Client: How does a binder grip a surface that mixes charged arginines with greasy side chains and exposed backbone? That is the problem at this site on UPF0235 protein EPO00_11490, from Chloroflexota.

The target sequence is: MSRPDDRARIPVRVTPRAGRDGIDGVVDGHLRVRVAVAPIDGAANAAVERLIGEALGIPPSSVATIRGARSRSKVIVIIGISPATITARWPGLVV

My starting nanobody is: EVQLVESGGGVVQPGGSLRLSCAASGFTFDNILMVWYRQAAGIERELIASILNPDKIYYVDSVKGRFTISRDNSENTMYLQMNSLRAEDTGLYYCAAVDVYEFYRDDDQEDYWGQGTLVTVSS

Co-folded model of the target and the binder:
Amino acid sequence: MSRPDDRARIPVRVTPRAGRDGIDGVVDGHLRVRVAVAPIDGAANAAVERLIGEALGIPPSSVATIRGARSRSKVIVIIGISPATITARWPGLVV
Amino acid sequence: EVQLVESGGGVVQPGGSLRLSCAASGFTFDNILMVWYRQAAGIERELIASILNPDKIYYVDSVKGRFTISRDNSENTMYLQMNSLRAEDTGLYYCAAVDVYEFYRDDDQEDYWGQGTLVTVSS
């Protein structure tokens, strides 16, 4: 079955306890994301999901951490967005 | 072996309701993104709803307010409650599981799919 064109999986690397939240771009095929919150399970994930949603203009409910909830290395699925849109927004990101 | 089996499809009049089920075996739903797709004749498959947990639910605009996705982790079953059905909702409805482990290994990035259950909305 071909990959669906209405969702994208992306690898994310998180820097917790940063001075401020932000997306730093792509390094080694991963989206680098800084979060200011303490590295507790739910808070860091929520911050990452919010930041990605804001960057794409979509609700955070469409951005889901599906692997690595307790890890700085996460896999995130973005629902309702094509892989091509993600590649155009963040060139070099593994999609 | 991972299996997904859909049920609950049938024939219904416009304005009617159906509840679809997707029963999973070979894995548990915990932290697995589950998705409903539909396919009408001559059209590419459309993602219509997804759920990871109660705070992470997605619907495509055409079904918002009419369809409700849910899951029961103790029964390892996902549901789609479809209300106010319209002729354009006619199609084959598939459930799918997104396997994060396969993404992590890159070469194993495969979804698991059911065979589909047919929904016909006819006047």

Consultant: Every structure and binding effect here is calculated, with no measurement behind it. Residues are numbered sequentially along each chain, without an antibody numbering scheme. Each candidate carries swaps in the binder and is compared with the baseline, the best design so far.

Client: What does D107→P do in CDR3?

Consultant: It comes out ahead in the prediction and becomes the baseline. The aspartate has no steady partner, whereas proline rests against target R3 and R9. The binder also repositions, bringing its F103 onto target R7 and taking its L33 off target I66 and V77, so the benefit may not be purely local.

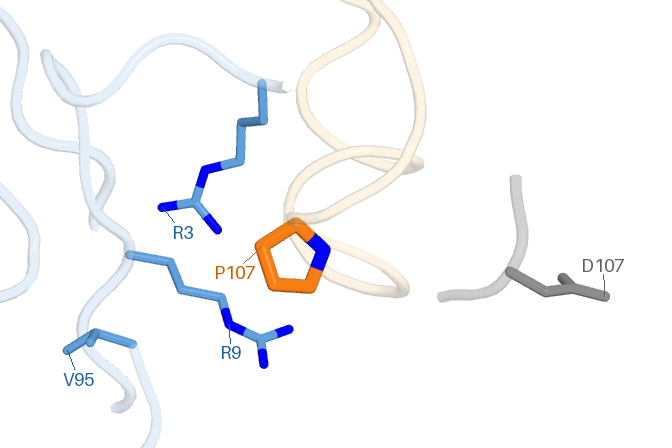
D107→P near target R3, R9 and V95, with the old side chain gray, the new one orange and target residues blue. Throughout, dashed lines are the polar contacts of just the one model drawn; the text follows the consensus of the predictions, so the two can differ.

Client: And P107→L with D108→N?

Consultant: The prediction is about level, so proline stays. The pose shifts, leucine finds no lasting contact, and position 108 trades a faint touch on target R3 for one on R9. Proline's contacts therefore seem dispensable; shedding the aspartate at 107 may matter as much.

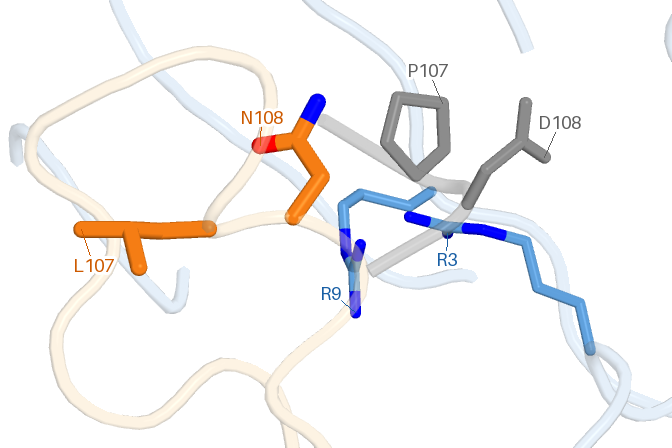
P107→L and D108→N beside target R3 and R9.

Client: What about D111→R, further along CDR3?

Consultant: It is predicted to destabilize the complex severely. D111 forms a salt bridge with target R7, and with arginine there the binder cannot be placed reliably. Replacing an attraction with two facing positive charges is the likely cause.

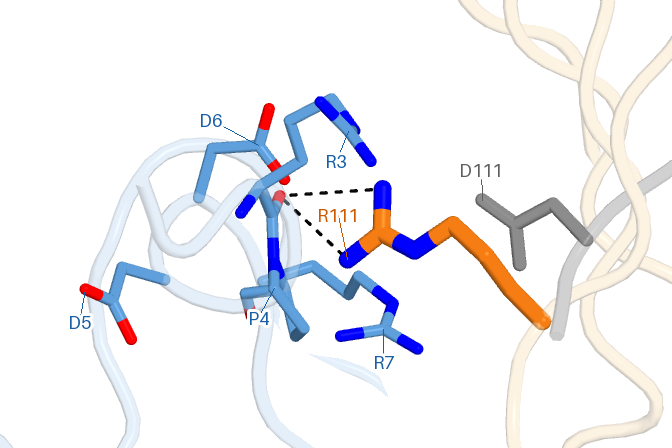
D111→R with the target stretch from R3 to R7.

Client: How does I57→L fare in CDR2?

Consultant: The calculation shows no real preference, and isoleucine stays. I57 only grazes target S61, while L57 hydrogen-bonds to it through the backbone, which needs no particular side chain.

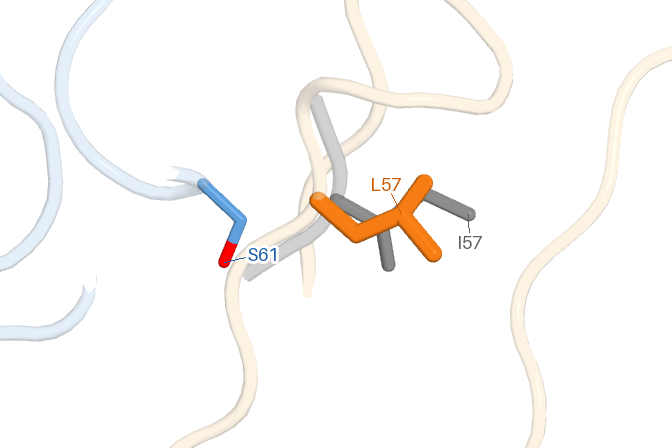
I57→L next to target S61.

Client: And E110→L in CDR3?

Consultant: That comes out behind in the prediction. Glutamate lies against target M1; leucine leaves it and merely brushes target R9 as the binder shifts. A greasy side chain may be poorly suited to this lightly engaged position.

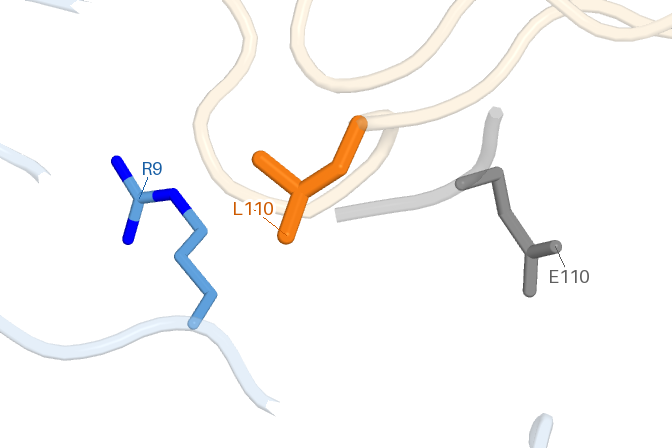
E110→L near target R9.

Client: What if F103→L is paired with E110→M?

Consultant: The pair is disfavored by the calculation. In CDR3, the F103 ring sits against target R7, A8 and V77, and leucine keeps none of that. Position 110 moves from target M1 to R9, and the pose changes. This candidate alone cannot divide the blame.

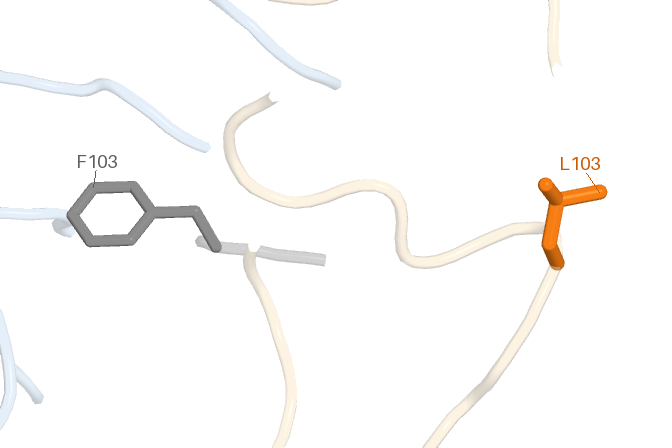
Close-up of F103→L.

Client: How about I57→N?

Consultant: It is essentially a tie in the prediction, so the baseline stands. Asparagine makes the same backbone bonds to target S61 as leucine. With polar and greasy residues faring alike, this side chain seems to matter little.

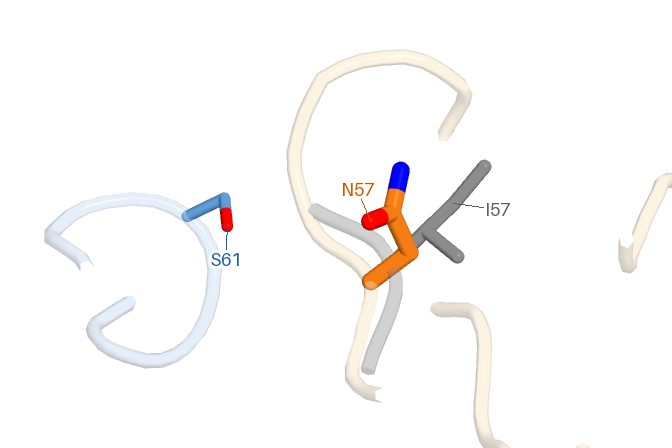
I57→N next to target S61.

Client: And L52→Q in CDR2, with D108→N?

Consultant: Predicted stability hardly moves, and neither swap is kept. L52 skims target A64 and I66, whereas glutamine hydrogen-bonds to the backbone of target T65. Position 108 loses its faint touch on target R3, and the binder shifts. A new hydrogen bond need not pay, since both partners give up water to form it.

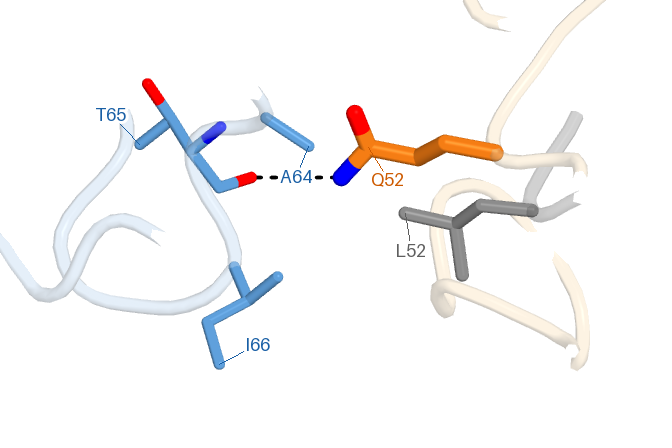
L52→Q with target A64, T65 and I66.

Client: What happens with R105→Q and E110→M, both in CDR3?

Consultant: Together they are predicted to destabilize the complex. Position 105 loses a glancing contact with target R9, while methionine again leaves target M1 for R9 in a shifted pose. The resemblance to E110→L casts suspicion on position 110, without isolating it.

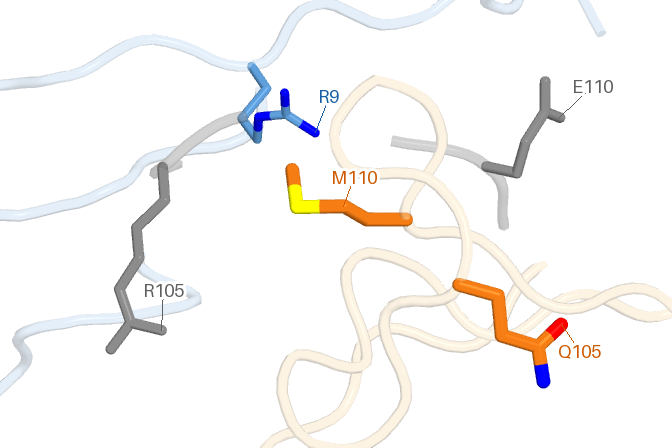
R105→Q and E110→M near target R9.

Client: And F103→L by itself?

Consultant: It falls behind in the prediction. Leucine gives up the ring's packing against target R7, A8 and V77 and scarcely reaches R9. Binder Y104 and P107 also lose their hold on target R9, suggesting that the ring both covers the surface and steadies the loop.

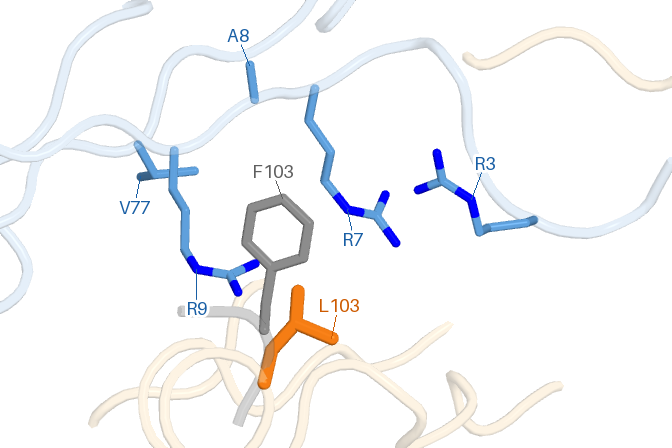
F103→L with target R3, R7, A8, R9 and V77.

Client: Next door, what does Y104→I do?

Consultant: It is strongly favored by the calculation and joins P107 in the baseline. Tyrosine makes a backbone hydrogen bond to target R9 and leans on V75. Isoleucine keeps both and adds packing against target R9, I66 and R67, while binder Y101 also reaches I66. Its compact, branched shape probably fits better among these hydrophobic residues and the carbon stems of the arginines.

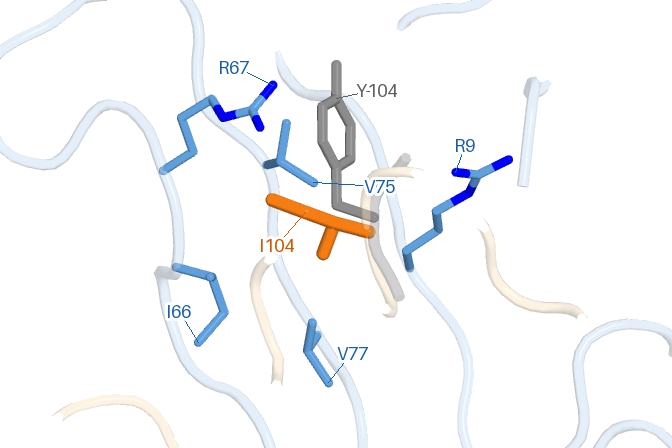
Y104→I among target R9, I66, R67, V75 and V77.

Client: What about I104→E with P107→A?

Consultant: That candidate comes out far behind in the prediction. Glutamate loses all of isoleucine's contacts, alanine loses proline's contacts with target R3 and R9, and the binder moves. Despite the nearby arginines, a charge probably suits the greasy patch at 104 badly, though the two swaps are not separated.

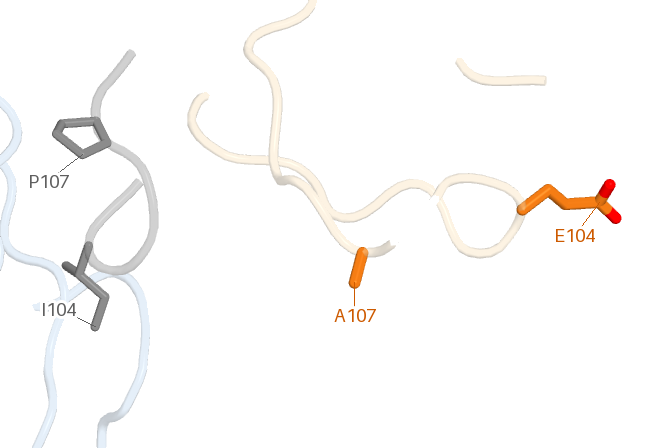
Close-up of I104→E and P107→A.

Client: And K56→Q in CDR2, with E110→Y?

Consultant: The calculation heavily disfavors them. K56 forms a salt bridge with target E49, hydrogen-bonds to the backbone of P60 and V63, and lies along S61, V63 and A64. Shorter, uncharged glutamine only grazes target T65. Tyrosine loses just a faint touch on target M1, so the lysine is the likelier loss, but position 110 may contribute.

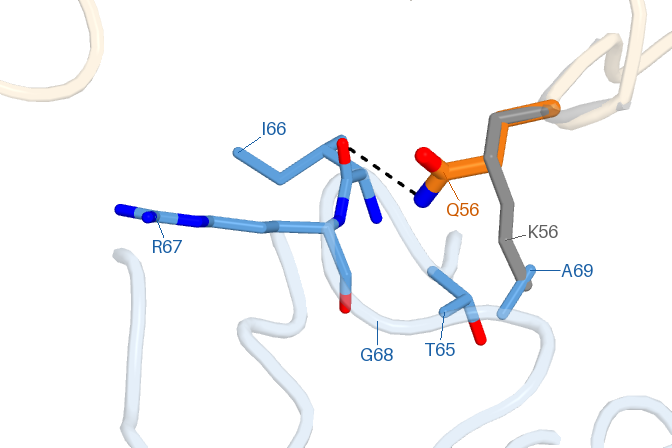
K56→Q with the target stretch from T65 to A69.

Client: How do V100→L and F103→E fare in CDR3?

Consultant: They are predicted to destabilize the complex greatly. Leucine keeps target I66 and adds V77, and glutamate gains a salt bridge to target R9. But the ring's packing disappears, along with the hydrogen bonds from binder Y37 to target R7 and from binder I104 to target R9. The new charge pair apparently cannot compensate.

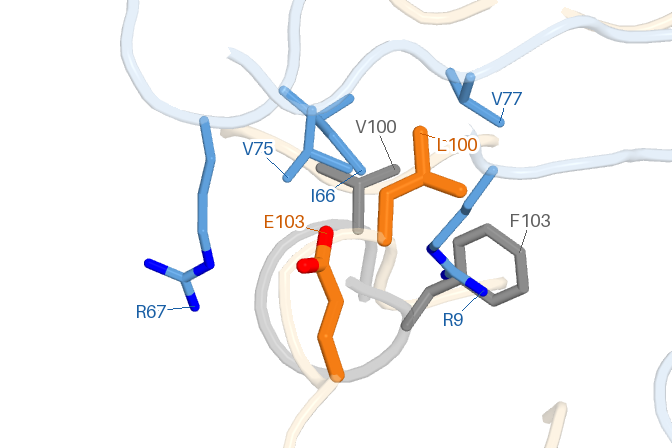
V100→L and F103→E with target R9, I66, R67, V75 and V77.

Client: What does E110→K do?

Consultant: It draws level in the prediction and is not carried forward. Lysine, like glutamate in this baseline, just brushes target M1. The sign of the charge seems unimportant here.

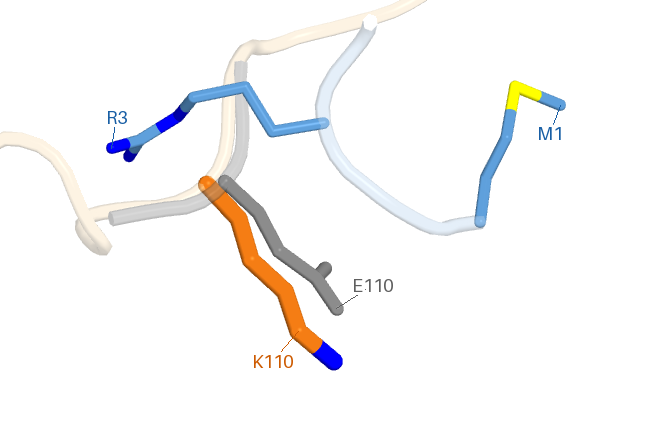
E110→K near target M1 and R3.

Client: And D108→R with E110→Q?

Consultant: This pair is predicted to stabilize the complex, and both enter the baseline. Arginine settles against target R3, which aspartate hardly reaches, and binder R105 gains a backbone hydrogen bond to target R9. Glutamine keeps the light touch on target M1. Arginines can stack despite their like charges, which may help, but neither swap can be credited alone.

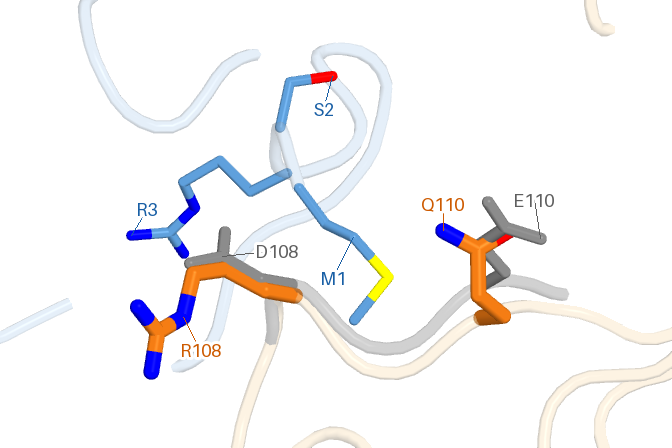
D108→R and E110→Q with target M1, S2 and R3.

Client: What about Q110→V?

Consultant: It lands far behind in the prediction. Valine loses the slight contact with target M1, and the binder shifts, its L33 leaving target I79 and its K56 leaving target A64. Similar shifts occur in level candidates, so the contacts do not explain so large a penalty. A short, branched, greasy residue may disturb the loop's shape.

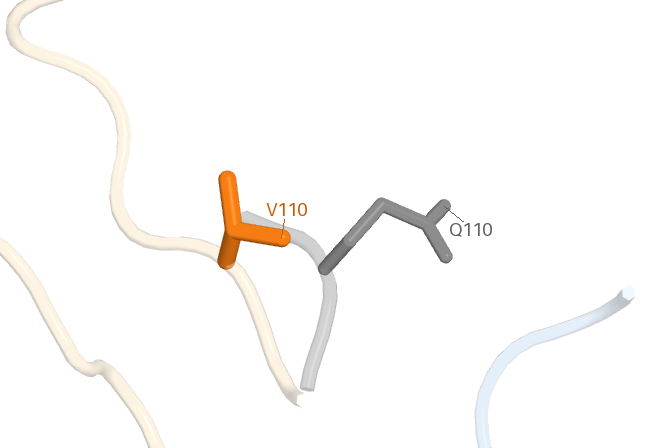
Close-up of Q110→V.

Client: And Y58→A in CDR2, with I104→E?

Consultant: The combination is sharply disfavored by the calculation. Alanine keeps target I79 but loses G80, while glutamate again forfeits every contact at 104 and the pose changes. Both candidates with E104 fare very poorly, which implicates it, although each carries another swap.

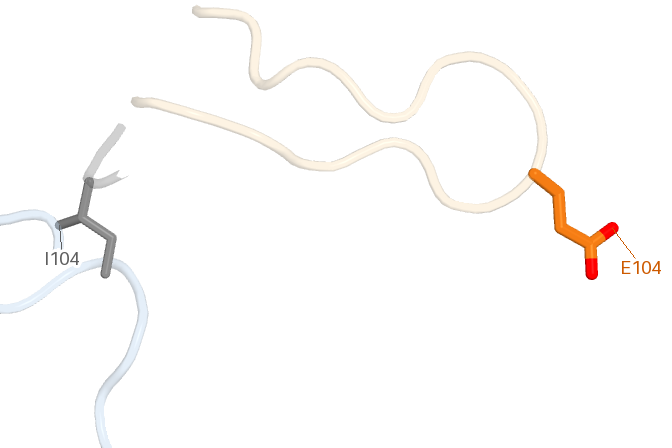
Close-up of I104→E.

Client: What does Y58→F do?

Consultant: The prediction is practically unchanged, so tyrosine stays. Either ring rests on target I79 and G80, suggesting that the hydroxyl adds little.

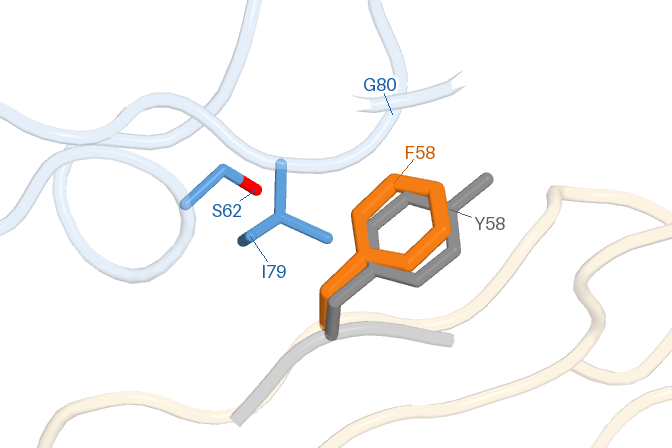
Y58→F with target S62, I79 and G80.

Client: Which design stands best overall?

Consultant: The one carrying Y104→I, D107→P, D108→R and E110→Q. It comes out far ahead of the start in the prediction, with a confidently modelled interface.

Its sequence is: EVQLVESGGGVVQPGGSLRLSCAASGFTFDNILMVWYRQAAGIERELIASILNPDKIYYVDSVKGRFTISRDNSENTMYLQMNSLRAEDTGLYYCAAVDVYEFIRDPRQQDYWGQGTLVTVSS

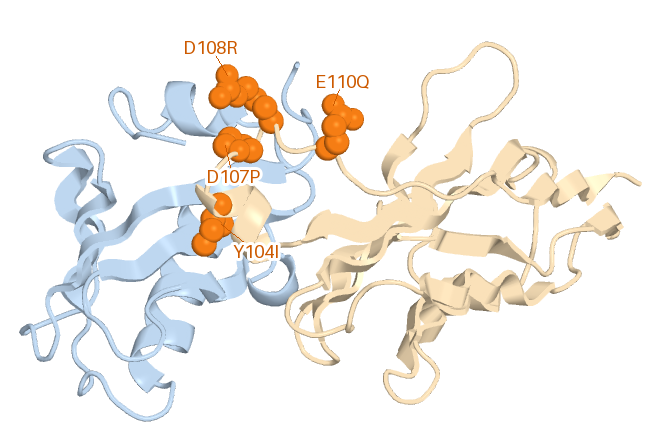
The whole final complex, with the target pale blue, the binder pale orange and side chains that differ from the start as orange spheres.

Client: So what does this target want from a binder?

Consultant: The predictions favor a CDR3 that lays hydrophobic side chains across the target's strands. That means an aromatic ring at 103 against target R7, A8 and V77, and a compact, branched residue at 104 against target R9, I66, R67 and V75, with backbone hydrogen bonds to R9. They also favor an acid at 111 facing target R7 and, less certainly, lysine at 56 facing target E49.

Around that core, the calculation prefers proline to aspartate at 107 and favors R108, against target R3, together with Q110. Position 110 seems to suit a long polar side chain, charged or not. Either tyrosine or phenylalanine serves at 58, and 57 is tolerant.

The predictions argue against a positive charge at 111, greasy residues at 110, losing the ring at 103 and, probably, acids at 103 or 104. The target's arginines appear to serve as packing surfaces at least as much as charge partners.